A glycine sits just past the end of a helix in the target, a bacterial FkbM-family methyltransferase, and begins a loop of glutamate, leucine, proline and leucine. This stretch, with nearby strands and another loop, forms the site for a designed nanobody. All structures and binding effects here are computed, not measured, and rest on how a structure prediction model rates the interface.

Target sequence: MISIAKNMLKGVFPGLYRGGQSKKIQIRLEGPHGVLRFEALSPVENHRIANYGDEREFLNFFLSKLIPQDIVFDIGASVGLFSIHAASLLEQGKVIAFEPDFETLERLKFNVKLNKQLTNIHYISWAVSDTQSEATLYTDGASGCAPTLKKQIGRSNAPRGEIKIKTNTLDNALSTGELPLPTALKIDIEGAEILCIKGAQQLLKGEFGRKPRLIFLEAHPDFLKSFNSNVEEVDDIIKKNGYTSIWMRERDNQIHSCYLVN

Starting nanobody: EVQLVESGGGLVQPGGSLRLSCAASGFTVSSYLMGWFRQAPGQEREFVAAIYPTEGITDYSDSAEGRFTISRDNAKNTVYLQMNSLKPEDTGVYFCARIGRLPRGRPKVVWGQGTQVTVSS

Folding the sequences together gives this model.
Amino acid sequence: MISIAKNMLKGVFPGLYRGGQSKKIQIRLEGPHGVLRFEALSPVENHRIANYGDEREFLNFFLSKLIPQDIVFDIGASVGLFSIHAASLLEQGKVIAFEPDFETLERLKFNVKLNKQLTNIHYISWAVSDTQSEATLYTDGASGCAPTLKKQIGRSNAPRGEIKIKTNTLDNALSTGELPLPTALKIDIEGAEILCIKGAQQLLKGEFGRKPRLIFLEAHPDFLKSFNSNVEEVDDIIKKNGYTSIWMRERDNQIHSCYLVN
Amino acid sequence: EVQLVESGGGLVQPGGSLRLSCAASGFTVSSYLMGWFRQAPGQEREFVAAIYPTEGITDYSDSAEGRFTISRDNAKNTVYLQMNSLKPEDTGVYFCARIGRLPRGRPKVVWGQGTQVTVSS
């Protein structure tokens, strides 16, 4: 009883269990239509939110390409930096935020509630992949961390935890009608971006009647190696499906890209 | 076998209300995109409202927005359409549907038998 309850409390309320104090940091960021509010409960969450998580250029470009009626799939939504900013722009559209790590998903929902005017964000808790199955998600043990579907080679530290989650493909979710057709994809899933793309071939070929207008990709070259893939393979598949690269930046060990439908 | 059975139609005066029900069997309504369509005599079937498996996502036609509400009761495996402020142009046969997608943008639809709604002064 105690170990199960303690683990739940550690997963949901990390400051409560360790006897340590959670220092709540209120963070206000500039959004398209005014201030957007976030709260960080850990140094990891603060790093991902403060100063736009060091992704201001990518975020600004992302927001500049959206139109008010877009349906945005934020795949790897984390604590909601991109989802919340996008939702504040989408007057007739919506954001579908995918975050399979339960702890991080609860933090995302909390941050959305700090912005009560936003009623157009919806949540998916299964991992976007190339199969409908069950998988292990490897975590760093704190909310707001970047979880992965595989134990990563080349990470500076070992994963601290493992959880079981469901996987699904975008194609399957769309064909069954679970989700509306997206007009924009934002993909940031720590090397699993190749699996996401492979599981979305019907969508990207337009077989459901409409293709996403835009694909925003944060590619992770080192993590892609763990999936027996590379940035070139992901890029080639996207272009083969009728997309043109319109923006690219290399930063540290990441490549940020945007693709426009032809 | 998948089946959809509509009920709750009838004759109502303009400005009145009706609640349509769609009892489903052979599948779980909360796992599929479900919708209501209507067909007036001599007209094509038109979209009215849809409810997605994903919590909180609904769609409405322009004519339904603000007057109609789609909902579901998972325990009863039933989808509802609450229709308020009814107008004569809402007259028609209302069909419940399970909606999927086929290649080349074609819908994959399982239809109910329909229930008649007549709005007449």

Numbering is sequential along each chain, not by an antibody scheme. At the start, the binder's CDR2 loop lies against target residues Gly177 to Pro180, while CDR3 reaches Leu174, Ser175, Glu207 and their neighbors. Each variant is compared with its parent, the best design so far.

## Variant 1: G56Q/R101I

Binder Gly56 grazes target His122. Binder Arg101 hydrogen-bonds to the backbone of target Leu174, Ser175 and Leu179 and rests against Leu181 and Phe208. What follows when they become glutamine and isoleucine?

Result: Predicted binding is far weaker, and no reliable pose emerges. Isoleucine lacks arginine's reach and side-chain hydrogen bond donors, a plausible cause, though G56Q may contribute.

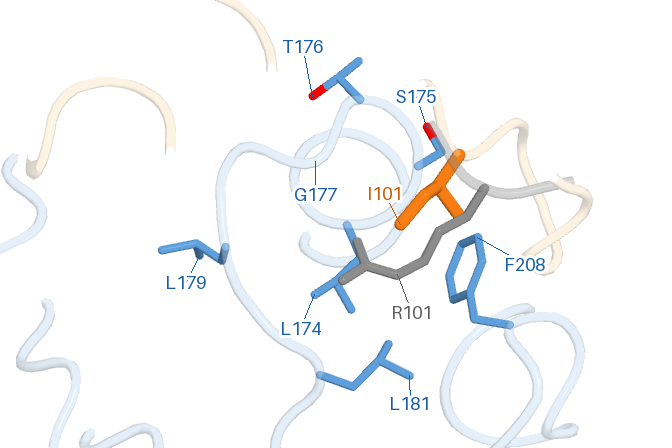
R101I on the parent's pose near target Leu174, Leu179 and Phe208, with the old side chain gray, the new one orange and target residues blue. In every panel, a dashed line is a polar contact in that particular model; some don't hold up in repeat predictions, and the text doesn't count them.

## Variant 2: R101I/R104K

Binder Arg104 shares a backbone hydrogen bond with target Glu207. What if it becomes lysine while isoleucine again replaces Arg101, the partner of target Leu174 and Leu179?

Result: The predicted effect is strongly negative, and the binder cannot be placed with confidence. Lysine preserves charge and backbone, so suspicion falls on the recurring R101I, although that edit is not tested alone.

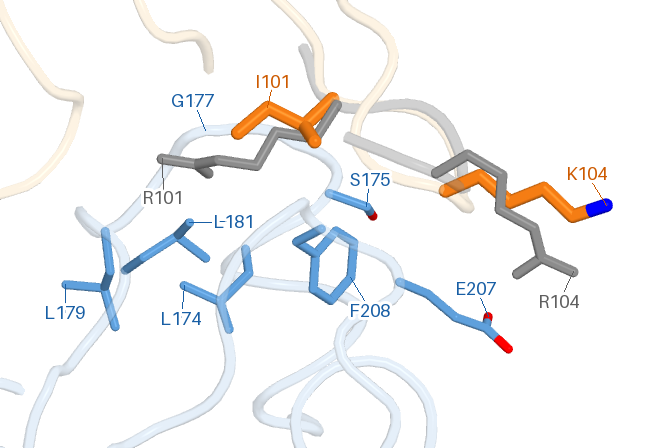
R101I/R104K with target Leu174, Leu179, Glu207 and Phe208.

## Variant 3: P103G

Binder Pro103, in CDR3, only brushes target Glu207. How does glycine fare there?

Result: The edit is predicted to destabilize the complex greatly, leaving no dependable pose. So faint a contact does not explain this. In this parent, proline's rigidity may help hold CDR3 in place.

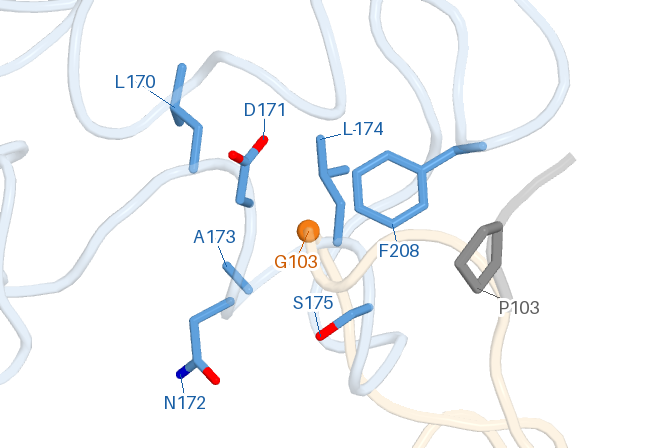
P103G on the parent's pose, near target Leu174, Ser175 and Phe208.

## Variant 4: P53R/P107S

Binder Pro53, in CDR2, lies against target Gly177 and Glu178, while Pro107, in CDR3, has no lasting target contact. What do arginine and serine do in their places?

Result: Predicted binding is far stronger, and this variant becomes the parent. Arg53 keeps the packing, hydrogen-bonds to target Thr176 and forms a backbone hydrogen bond with Gly177. Binder Tyr52 gains packing with target Glu178, as does binder Arg101 with Ser175. Binder Thr54 trades its packing against target Leu179 for a backbone bond to Glu178.

Unlike proline, arginine has a backbone NH to donate, and its long polar side chain may suit the helix end. The contacts point to P53R, but the two edits are not separated.

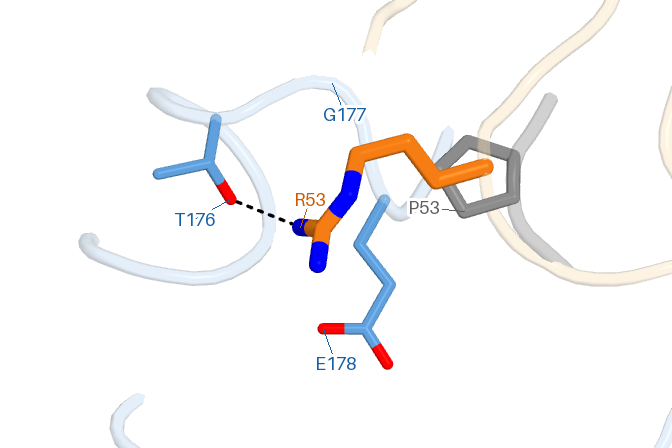
P53R with target Thr176, Gly177 and Glu178.

## Variant 5: R104D

In the new parent, binder Arg104 only skims target Glu207. Does reversing its charge with aspartate matter?

Result: The edit is predicted to be tolerated, and the parent stays. Asp104 has no steady contact, binder Gly105 loses its bond to target Glu207, and binder Arg101 loses its contacts with Leu174 and Leu181. The contacts do not explain why these losses cost so little.

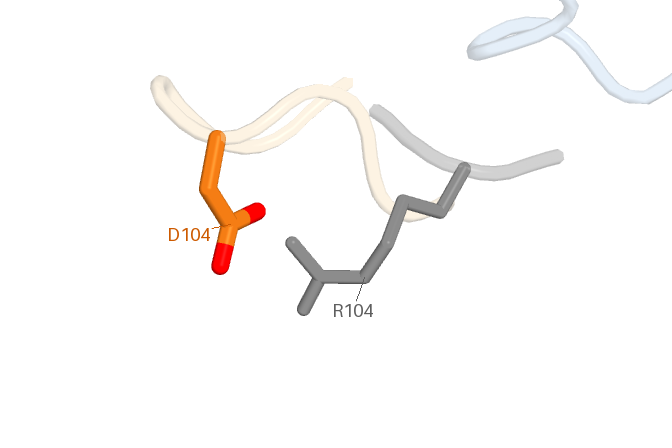
R104D with the parent laid onto the variant's pose and no target residue near enough to draw.

## Variant 6: R53S

Binder Arg53 bonds to target Thr176 and Gly177 and packs along Gly177 and Glu178. What happens with a small serine?

Result: The variant is inferior by the score. Ser53 keeps the backbone bond to Gly177 but loses the packing and the Thr176 bond, and binder Arg101 no longer packs against target Ser175. This suggests that arginine's side chain contributes beyond its backbone.

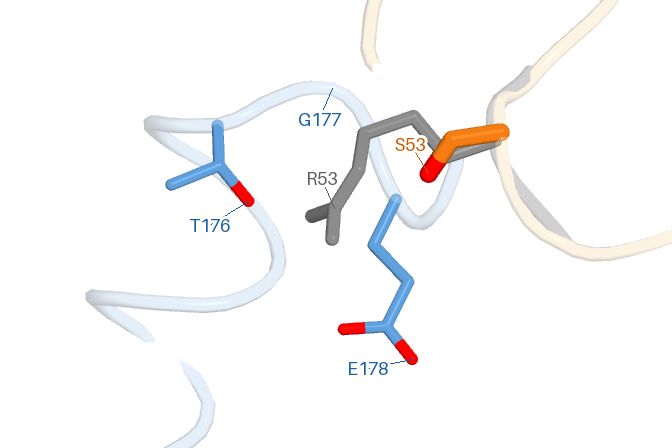
R53S with target Thr176, Gly177 and Glu178.

## Variant 7: R104L/V109I

Binder Arg104 lightly touches target Glu207, and Val109, also in CDR3, makes no steady contact. What is the effect of leucine and isoleucine?

Result: Predicted binding is about the same, so neither edit is kept. Leu104 makes a backbone hydrogen bond with Glu207, and Ile109 stays clear of the target. A backbone bond needs no particular side chain, which may explain the tolerance at 104.

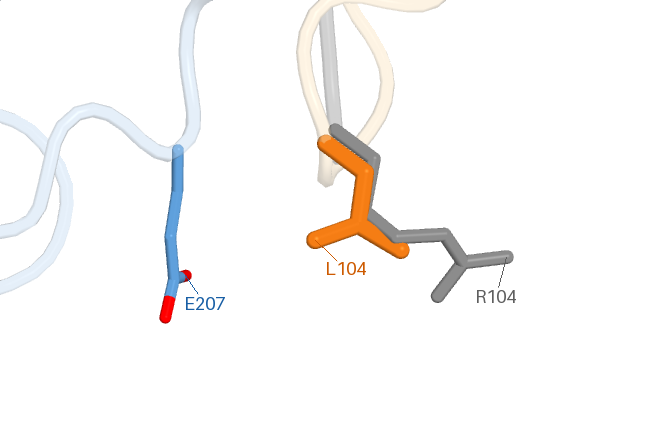
R104L with target Glu207.

## Variant 8: R53Y

How does an aromatic tyrosine compare with binder Arg53, which contacts target Thr176, Gly177 and Glu178?

Result: It is predicted to be severely damaging, with no trustworthy pose. A rigid, uncharged ring probably cannot follow the target loop as flexible arginine does.

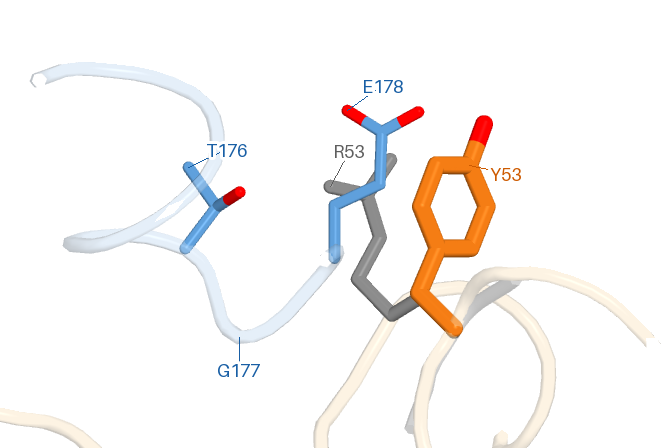
R53Y with target Thr176, Gly177 and Glu178.

## Variant 9: R53T/T54K

Binder Arg53 bonds to target Thr176 and Gly177, and its neighbor Thr54 holds the backbone of target Glu178 through both hydroxyl and main chain. What if they become threonine and lysine?

Result: Predicted binding is much weaker, and the pose is unresolved. Threonine at 53 may be too short, like serine, and lysine removes the hydroxyl at 54. Either edit or both could be responsible.

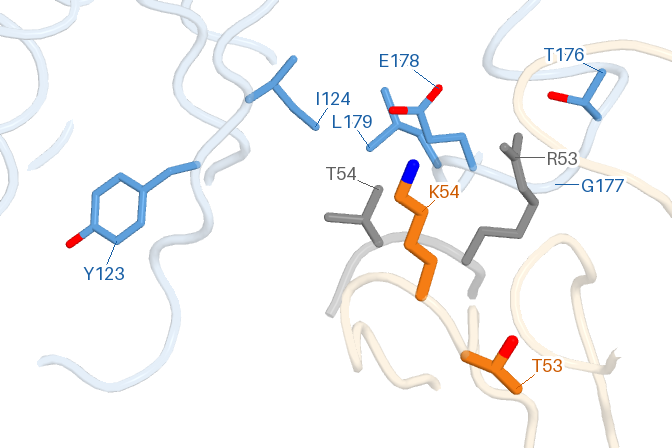
R53T/T54K on the parent's pose, with target Ile124 and Thr176 to Leu179.

## Variant 10: I57L/K108D

Binder Ile57, in CDR2, rests on target His122 and Pro180, while Lys108, in CDR3, has no regular target partner. How do leucine and aspartate fare?

Result: The predicted effect is neutral, and the parent stays. Leu57 keeps those contacts and also reaches target Lys94, Ile96 and Leu179. Asp108 finds no partner, and binder Arg101 loses its packing against target Ser175. The largely nonpolar patch by position 57 seems to accept either isomer.

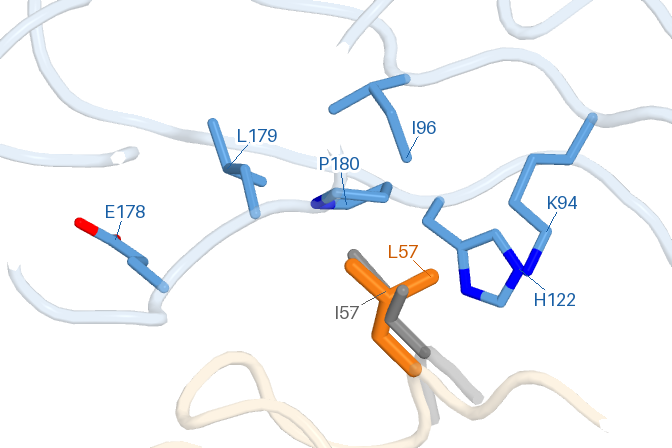
I57L with target Lys94, Ile96, His122, Leu179 and Pro180.

## Variant 11: R53M/G105D

Binder Arg53 hydrogen-bonds to target Thr176, and binder Gly105 pairs with the backbone of target Glu207. What comes of methionine and aspartate here?

Result: This pair is far inferior by the score and yields no credible pose. Methionine lacks arginine's polar tip, and aspartate may be repelled by Glu207 or strain the loop. Their shares cannot be separated.

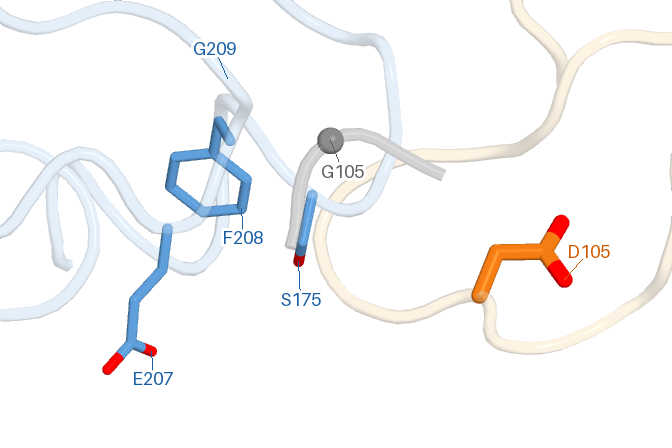
G105D on the parent's pose, near target Ser175, Glu207 and Phe208.

## Variant 12: P103G

In the parent carrying P53R/P107S, binder Pro103 has no steady target contact. What does glycine do in this setting?

Result: The edit is predicted to be advantageous and is carried forward. Gly103 only grazes target Gln202, Glu207 and Phe208, too little to explain the gain. The same edit is strongly negative in variant 3, so context matters. Perhaps flexibility helps once CDR2 is better anchored or Pro107 is gone.

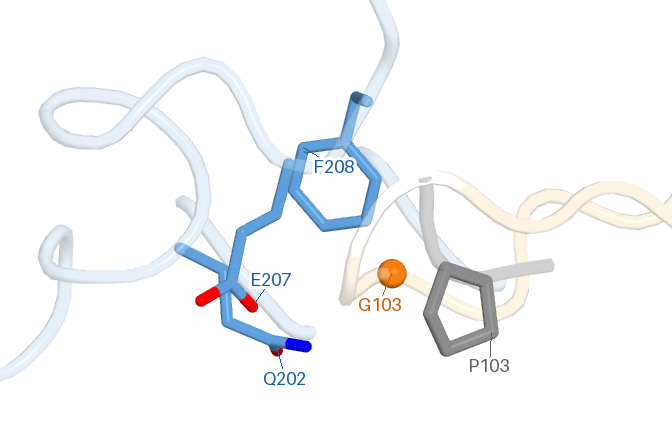
P103G with target Gln202, Glu207 and Phe208.

## Variant 13: Y52V/R53K

Binder Tyr52 lies across target Glu178, Leu179 and Pro180, and Arg53 engages Thr176 to Glu178. How do valine and lysine compare?

Result: The predicted effect is sharply negative, with no convincing placement. Valine probably covers less of the loop than tyrosine, and lysine keeps the charge without arginine's broad hydrogen-bonding group. Neither edit is isolated.

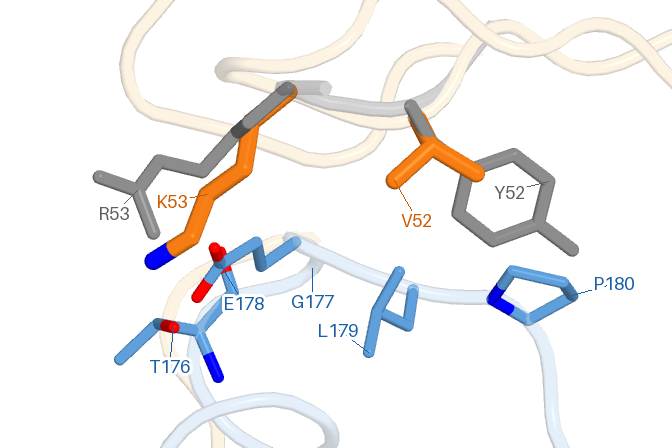
Y52V/R53K on the parent's pose, with target Thr176 to Pro180.

## Variant 14: G100N/K108D

Neither Gly100 nor Lys108 in the binder's CDR3 touches the target steadily. What happens with asparagine and aspartate?

Result: Together they are predicted to stabilize the complex, and both are kept. Asn100 brushes target Ser175, Asp108 makes no steady contact, and the backbone of binder Arg101 gains hydrogen bonding to Ser175. Asparagine may steady its neighbor. K108D also appears in the neutral variant 10, which hints at G100N without isolating it.

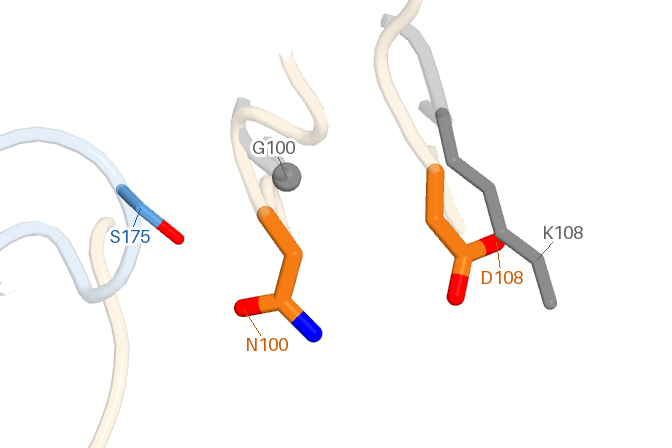
G100N/K108D with target Ser175.

## The best design and what the target favors

Variant 14 is the best overall, carrying P53R/G100N/P103G/P107S/K108D. Its predicted binding is far stronger than the start's, and its interface is modelled with moderate confidence.

Final nanobody: EVQLVESGGGLVQPGGSLRLSCAASGFTVSSYLMGWFRQAPGQEREFVAAIYRTEGITDYSDSAEGRFTISRDNAKNTVYLQMNSLKPEDTGVYFCARINRLGRGRSDVVWGQGTQVTVSS

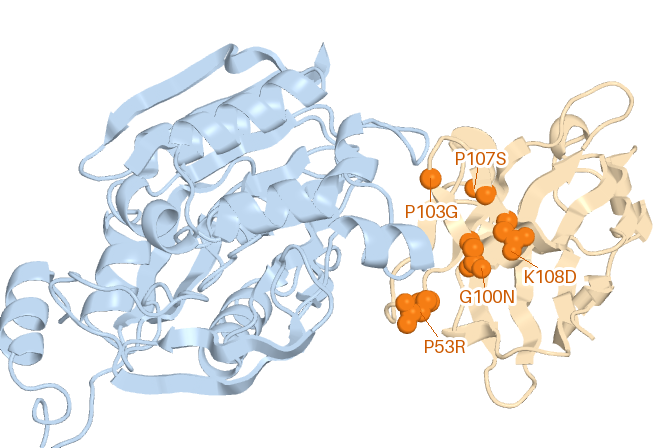
The final complex, with the target pale blue, the binder pale orange and side chains that differ from the start as orange spheres.

The predictions favor a binder that hydrogen-bonds to the target's backbone from Leu174 to Leu179. Arginine at binder position 53 has the clearest support. Arginine at 101, an aromatic ring at 52 and a small hydroxyl side chain at 54 also appear important, judging from contacts and paired edits. Position 57 accepts isoleucine or leucine. Binder Leu33 against target Gly177 and the salt bridge from binder Asp59 to target Lys94 persist but are untested.

In CDR3, position 104 tolerates varied side chains, while glycine at 103 is favored only with P53R/P107S present. The predictions argue against short or aromatic residues at 53 and, less certainly, against methionine or lysine there, isoleucine at 101 and aspartate at 105.